# A minibinder against a Maritalea transcriptional regulator

The starting design is a 63-residue minibinder that lays a helix and a strand against its target, a putative HTH-type transcriptional regulator from Maritalea.

Target sequence: MNNSLKIDQIDGKILELLQKNSRISNQEIANQVGSSVSSVWRRINALEEAGVIQGYGLTVSPEKMGYQETILLQVSLQRHSDDYIEQFIHLVESIPEILECYATTGEYDYVLKVLATDMRAFHRFVRNSLMRQPFISKTYSQVVMEKIKFQKAVPAIVNKG

Starting design: MIEIDGFDEEAIDLLSELYEENPGQVESLRLNLQSPDGRPYLEIRLADGDVIRFYYNPEDDDE

Folding the sequences together gives this model.
Amino acid sequence: MNNSLKIDQIDGKILELLQKNSRISNQEIANQVGSSVSSVWRRINALEEAGVIQGYGLTVSPEKMGYQETILLQVSLQRHSDDYIEQFIHLVESIPEILECYATTGEYDYVLKVLATDMRAFHRFVRNSLMRQPFISKTYSQVVMEKIKFQKAVPAIVNKG
Amino acid sequence: MIEIDGFDEEAIDLLSELYEENPGQVESLRLNLQSPDGRPYLEIRLADGDVIRFYYNPEDDDE
């Protein structure tokens, strides 16, 4: 019921087109899906109202912005106390170069995606922002050598006959 | 294993040069703040088996 929003085949195609080029016109979408402009407009509005479309934005190249390094950083806390968890979340939220943070199963408690202008900047980040934290127990840093796949589009899950 | 007292700018330059020279030579980079001996350290394990540890020194961060 509350998780039963169904994206039909036309909705799926609209979402595919918008995720490739959010500047695409409703007329061009209508042409490609074989529907009217008014139908496309209503479907997009419904997708927005339902929260399927959460917003519109642009993507930029971190490298062309000057971030030459991406580090996948795993972190374990000293303890799994509410206080230490809250301190860690506060630290993460205060650092714009931390793009993503996930609580995970396994040996470490969190996985972070961190941007740095260069490795010197990253090592300074380790010294200044990690080494002095009473709530961190250990970290493991994996420097990304190559981005093989970087896909932002979410493929549609469509019920079919 | 090589043990270095401190993680100052010279140590950061050395470590960073390892990556600039050949990122693949660094097998792992681990921070340990819960050492039984009580001294935090950053450990670099190289692909050839060599290990370098940089121990935290309060004088590096003198405020």
């Amino acid at each position: 019921m509350n998780n039963s929003l169904k994206i039909d085949q036309i909705d799926g195609k609209i979402l595919e087109l918008l995720q490739k080029n959010s500047r695409i016109s409703n007329q061009e979408i209508a042409n490609q899906v074989g529907s009217s402009v008014s139908s496309v407009w209503r479907r997009i509005n419904a997708l927005e109202e339902a929260g399927v479309i959460q917003g519109y934005g642009l993507t930029v190249s971190p490298e062309k912005m000057g971030y030459q390094e991406t580090i996948l950083l795993q972190v374990s806390l000293q303890r799994h106390s509410d206080d230490y968890i809250e301190q860690f979340i506060h630290l993460v939220e205060s650092i714009p170069e931390i793009l993503e943070c996930y609580a995970t199963t396994g040996e470490y408690d969190y996985v972070l995606k961190v941007l740095a202008t260069d490795m010197r900047a990253f090592h300074r980040f380790v010294r200044n922002s990690l080494m002095r934290q009473p709530f961190i127990s250990k970290t493991y840093s994996q420097v990304v050598m190559e981005k093989i796949k970087f896909q932002k589009a979410v493929p549609a899950i469509v019920n079919k006959g | 294993m090589i043990e270095i007292d401190g993680f100052d700018e010279e140590a950061i330059d050395l470590l960073s040069e390892l990556y600039e020279e050949n990122p693949g030579q660094v097998e792992s980079l681990r921070l340990n703040l819960q050492s039984p001996d009580g001294r935090p350290y950053l450990e670099i394990r190289l692909a050839d088996g060599d290990v370098i540890r940089f121990y935290y020194n309060p004088e590096d961060d003198d405020e």

The binder's first helix rests on the target's helical residues Met119, Arg120, His123, Arg124 and Arg127. Its second strand pairs through backbone hydrogen bonds with target Thr139 and Ser141, and the following loop reaches target Ser137 and Gln78. All structures and outcomes here are computational predictions, judged at the interface rather than measured.

## The paired strand and the end of the helix

The first candidate, Arg30→Trp with Leu31→Ile, is predicted to behave as a weaker binder than the start. On the strand, Trp30 still lies against target Tyr140 but loses the arginine's hydrogen bond to target Tyr108. Ile31 keeps its backbone pairing while trading target Leu130 for Val126. Either change could be responsible, and neither is kept.

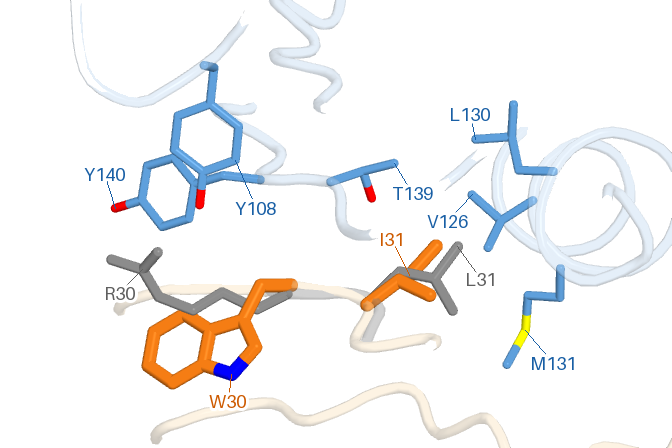
Arg30→Trp and Leu31→Ile near target Tyr108, Val126, Leu130 and Tyr140, with old side chains in gray, new ones in orange and target residues in blue. The close-ups each come from a single predicted structure, whose polar contacts are dashed; the text counts only contacts that most of the models share.

For Pro23→Phe, predicted affinity is essentially unaltered. Both residues touch target Met145 from the end of the binder helix, so the larger ring seems to add little. The starting design stays.

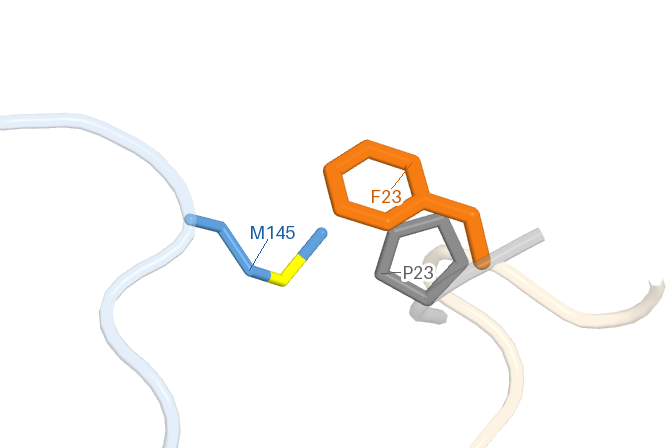
Pro23→Phe beside target Met145.

With Tyr19→Ala and Leu31→His, the modelled interface is likely far worse than that of the best design so far. No reliable pose emerges, leaving only the old contacts to reason from. Alanine removes a helix ring that covers target Met119, His123 and Val143, while histidine brings polarity to a site beside target Leu130 and Met131. Both plausibly cost nonpolar packing.

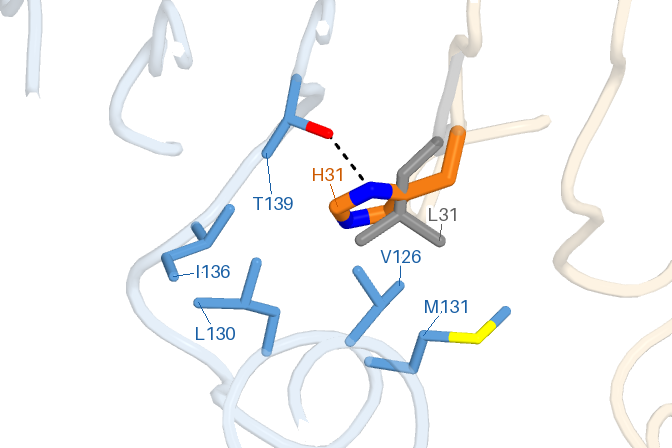
Leu31→His among target Val126, Leu130, Met131, Ile136 and Thr139.

## The helix face and the strand beside it

With Leu15→His and Ser16→Lys, the binder is expected to bind far less tightly, and its placement becomes uncertain. In the starting helix, Leu15 touches target His123, while Ser16 hydrogen-bonds to that histidine and to the backbone of target Arg120. A long, positive lysine probably fits poorly so close to an arginine, although its effect is not isolated.

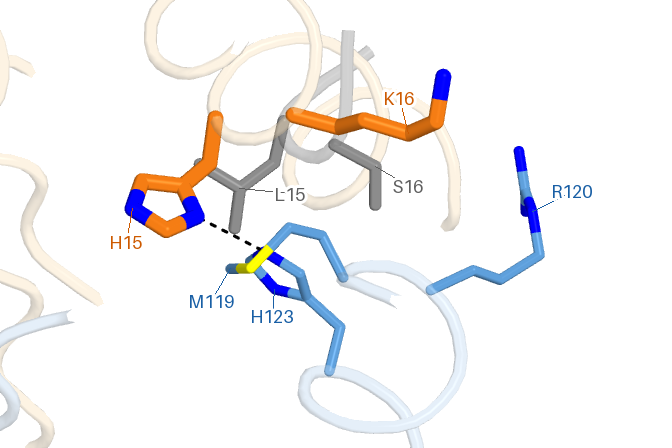
Leu15→His and Ser16→Lys opposite target Met119, Arg120 and His123.

Carrying Ile12→Leu, Glu20→Arg and Leu29→Arg, the next candidate is predicted to grip the target much worse. It has no dependable bound structure. Beforehand, Ile12 nestles among target Arg120, His123, Arg124 and Arg127, Leu29 lies on target Ser141, and Glu20 has no lasting partner. Extra positive charge may be unwelcome near this arginine-rich surface, but altered packing could also matter.

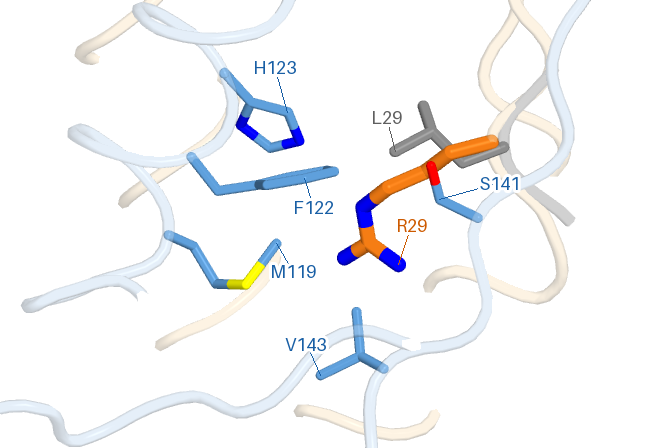
Leu29→Arg with target Met119, Phe122, His123, Ser141 and Val143.

The combination of Glu9→Asp, Leu15→Ala and Arg30→Ile behaves as an improved binder in the prediction. The shorter Asp9 keeps the salt bridges to target Arg124 and Arg127, and Ala15 still touches target His123. Ile30 gives up the hydrogen bond to target Tyr108 but rests against target Lys138 as well as Tyr140. Elsewhere, binder Leu31 gains target Val126, and binder Tyr56 reaches target Met131 and Arg132.

Replacing a positive side chain with a strand-favoring, nonpolar one beside a lysine may help, but the credit belongs to the set. All three mutations are carried forward.

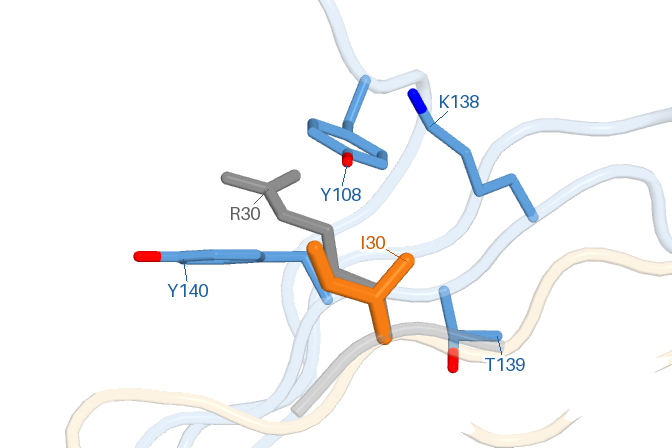
Arg30→Ile near target Tyr108, Lys138, Thr139 and Tyr140.

For Ile12→Gln with Ile30→Thr, computed affinity falls far below that of the new best design so far. Gln12 only grazes target His123 and the surrounding arginines, and Thr30 scarcely meets target Thr139 and Tyr140. Binder Asp9 also loses its bridge to target Arg124. Even charged residues offer hydrocarbon stems to pack against, and these polar replacements seem to use them poorly.

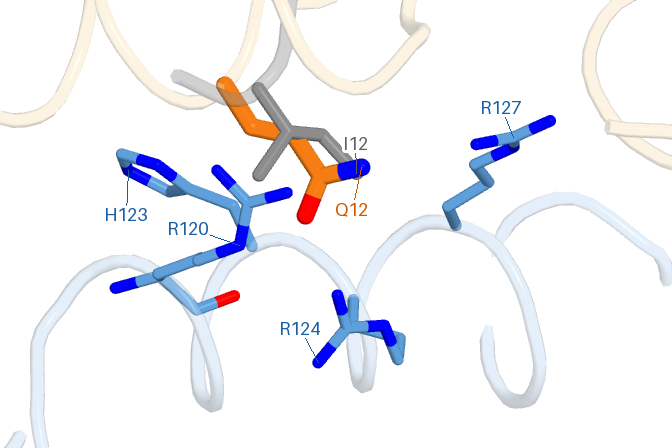
Ile12→Gln among target Arg120, His123, Arg124 and Arg127.

## Around the target's helical surface

With Asp61→Asn, the modelled interface is likely on a par with that of the best design so far. This residue in the binder's tail loses a salt bridge to target Arg132, yet still touches it and also meets target Arg127. The charge pair appears dispensable, and the mutation is not adopted.

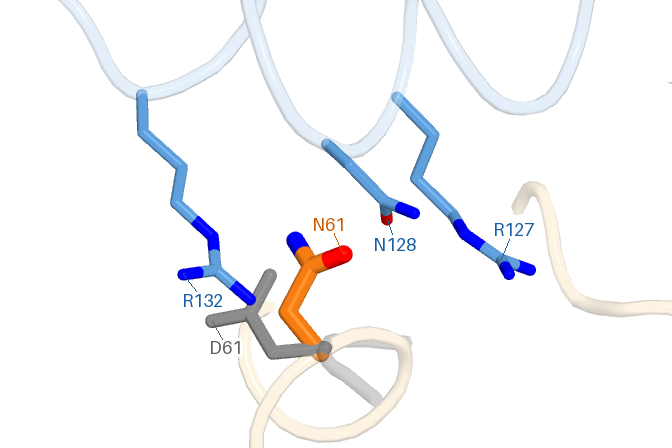
Asp61→Asn near target Arg127, Asn128 and Arg132.

With Leu31→Ile, Leu42→Met and Asp62→Glu, binding is expected to be much weaker. Met42, on the third strand, settles against target His123 and Val126, and position 62 has no stable contact either way. However, binder Ile31 and Phe7 both lose target Met131, and packing on target Lys138 and Gln78 disappears. Both candidates containing Ile31 fare worse, which suggests that leucine's shape fits better, though neither tests it alone.

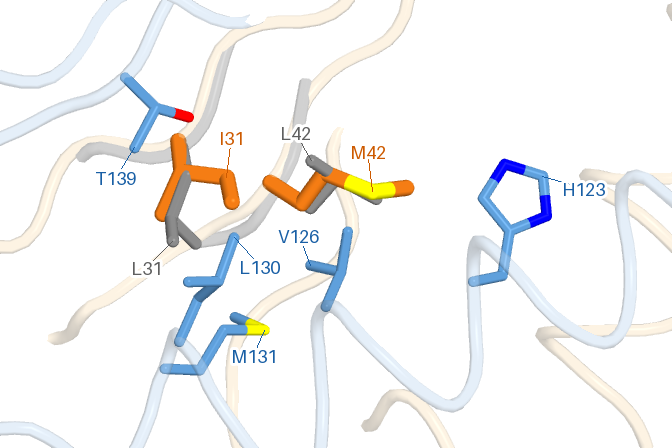
Leu31→Ile and Leu42→Met against target His123, Val126, Leu130, Met131 and Thr139.

With Asp9→Leu alone, the binder is predicted to grip far worse and cannot be placed with confidence. Leucine cannot replace the aspartate's salt bridges to target Arg124 and Arg127, so negative charge early in the helix appears important.

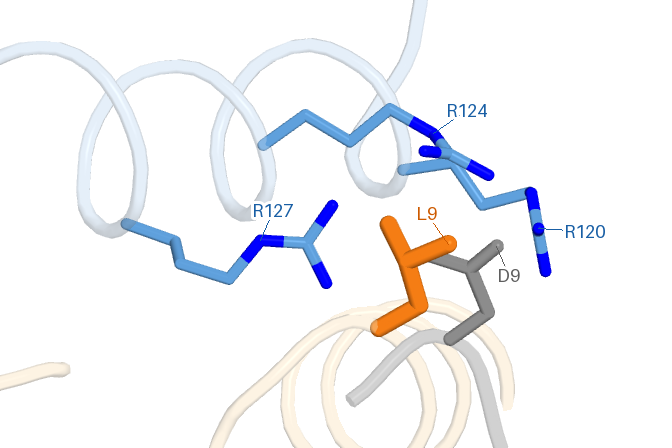
Asp9→Leu, laid onto the earlier design's pose, with target Arg120, Arg124 and Arg127.

The candidate pairing Asp9→Phe with Leu33→Glu is modelled as a severely compromised binder. Its position on the target is unresolved. The acid at position 9 is again missing, and a charge now replaces the loop leucine that lies on target Met131 and Ile136. Both changes look unfavorable, but losing the acid might suffice.

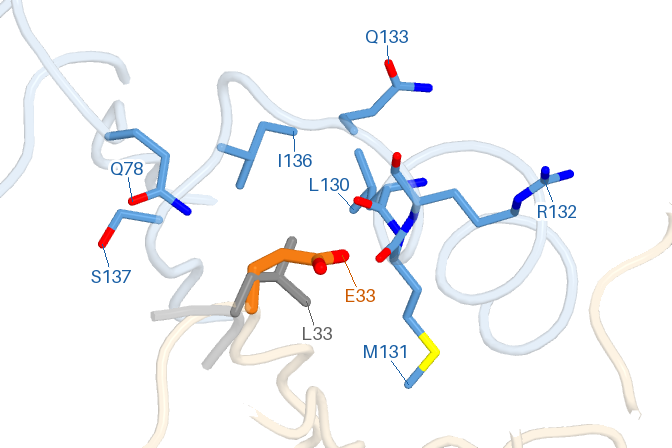
Leu33→Glu, superimposed on the earlier design's pose, near target Met131, Ile136 and Ser137.

## The helix end and the third strand

For Tyr19→Phe with Pro23→Arg, predicted affinity improves. Phe19 loses the tyrosine's hydrogen bond to target Glu69 but stays against target Met119 and Val143. Arg23 forms a salt bridge with that glutamate, whereas the proline has no steady contact in the preceding design.

The new charge pair may outweigh the costs, which include some lost packing by binder Ser16 and Leu29 and the approach of binder Glu20 to the like-charged target Glu69. Both mutations are kept.

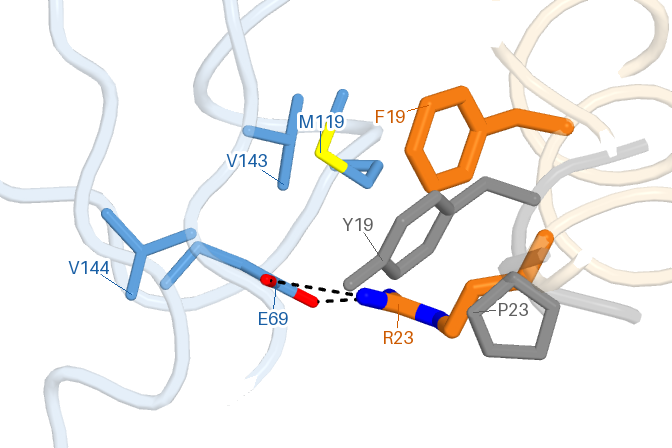
Tyr19→Phe and Pro23→Arg with target Glu69, Met119, Val143 and Val144.

With Leu42→Phe, the computed interface is likely better than that of the best design so far. Leucine only brushes the target from the third strand, whereas the larger ring packs against target His123 and Val126, probably filling spare room. Methionine reaches the same residues in an earlier, weaker candidate, where accompanying mutations obscure its effect. Here the gain belongs to one mutation, and Phe42 is carried forward.

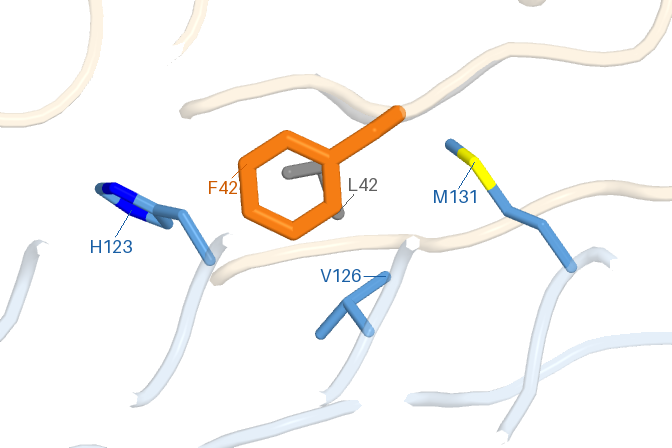
Leu42→Phe facing target His123, Val126 and Met131.

## The edge of the paired strand

With Asn32→Glu, the binder is expected to bind about as tightly as before. Both side chains merely skim target Ser137 and Lys138, and the new acid forms no salt bridge with the lysine. Binder Gln34 gains a backbone hydrogen bond to target Ser137, without evident benefit.

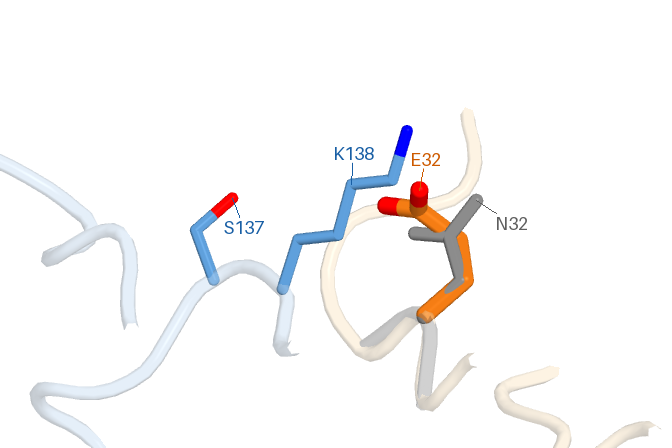
Asn32→Glu beside target Ser137 and Lys138.

With Asn32→Asp, the predicted grip is also about the same. The shorter acid does rest against target Lys138, but again without a salt bridge. A nearby opposite charge apparently does not guarantee a gain, and Asn32 stays.

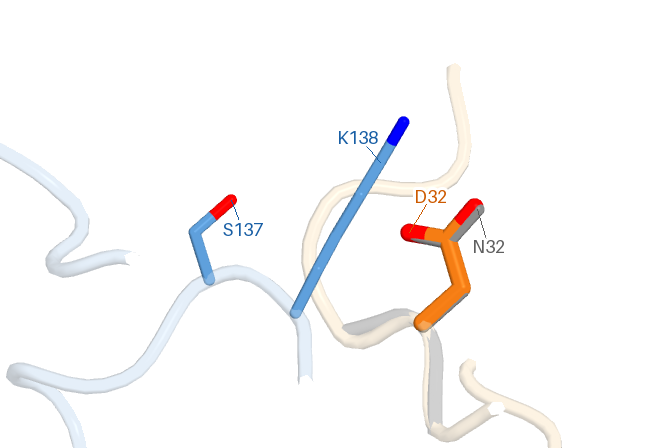
Asn32→Asp beside target Ser137 and Lys138.

## Nonpolar contacts along the helix

The candidate with Ile12→Leu, Phe19→Trp and Leu29→Ser is predicted to be a much poorer binder. Leu12 adds contact with target Arg120, and Trp19 with target His123. Ser29 keeps the backbone bond to target Ser141 but loses the leucine's packing on target Phe122. That loss may matter, though the contacts alone do not clearly explain so large a drop.

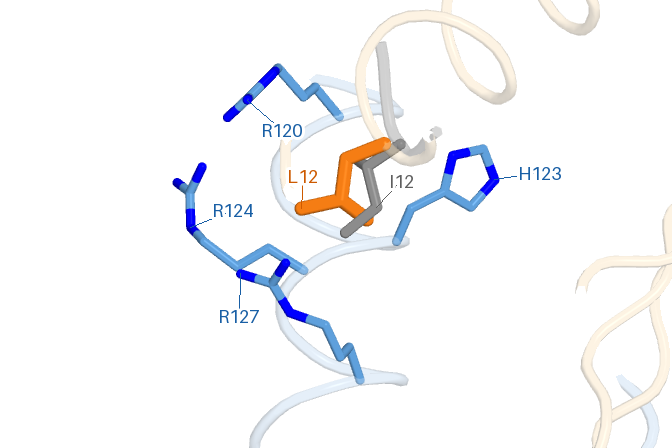
Ile12→Leu among target Arg120, His123, Arg124 and Arg127.

For Phe19→Leu, predicted affinity is reduced. Leucine holds on to target Met119 but no longer reaches target Val143. New contacts elsewhere, including binder Leu29 on that valine, do not make up the difference. An aromatic ring seems to span this patch better, so Phe19 remains.

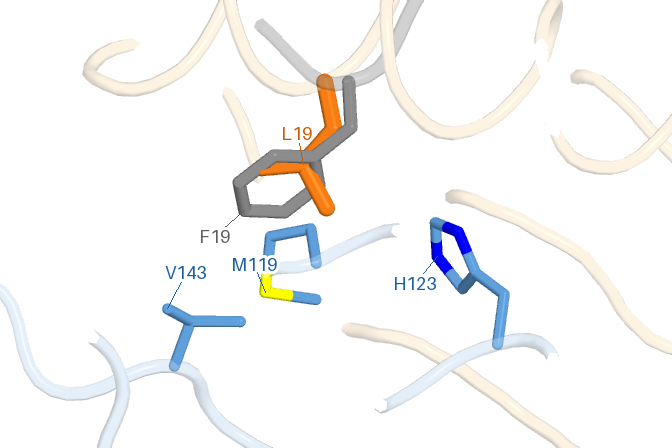
Phe19→Leu near target Met119, His123 and Val143.

## What this target wants from a binder

The best design overall carries Glu9→Asp, Leu15→Ala, Tyr19→Phe, Pro23→Arg, Arg30→Ile and Leu42→Phe. Its interface is confidently modelled, and it is predicted to bind far better than the start.

Final design: MIEIDGFDDEAIDLASELFEENRGQVESLILNLQSPDGRPYFEIRLADGDVIRFYYNPEDDDE

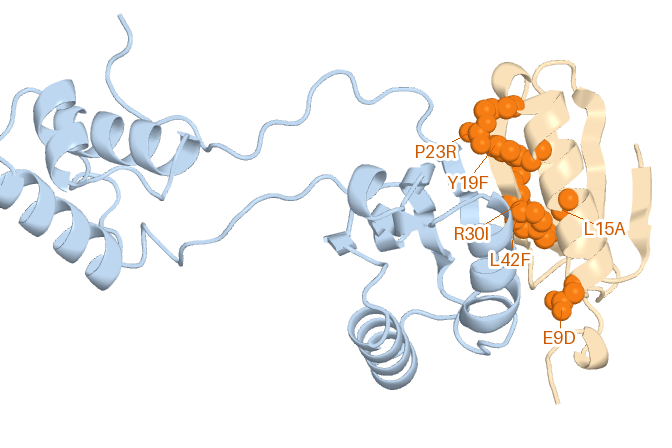
The final complex, with the target in pale blue, the binder in pale orange and side chains that differ from the start as orange spheres.

Along the binder helix, the predictions favor an acid at position 9, which bridges to target Arg127 in the final model, and phenylalanine over leucine at 19, spanning target Met119 and Val143. Binder Asp13 pairs with target Arg120 but is never varied. Combined mutations support, less directly, isoleucine at 12, small residues at 15 and 16, and arginine at 23 facing target Glu69.

Along the strands and adjoining loop, the predictions favor backbone pairing with target Ser137, Thr139 and Ser141, backed by nonpolar side chains: leucine at binder positions 29, 31 and 33, isoleucine at 30 and phenylalanine at 42. Of these, only Phe42 is tested alone. Adding an acid at 32 or removing one at 61 makes little predicted difference.

The clearest thing to avoid is a nonpolar replacement for the acid at binder position 9. Candidates that put polar or charged residues at packing positions 12, 29, 31 or 33, or histidine and lysine at 15 and 16, are also predicted to bind much worse, although each carries more than one mutation.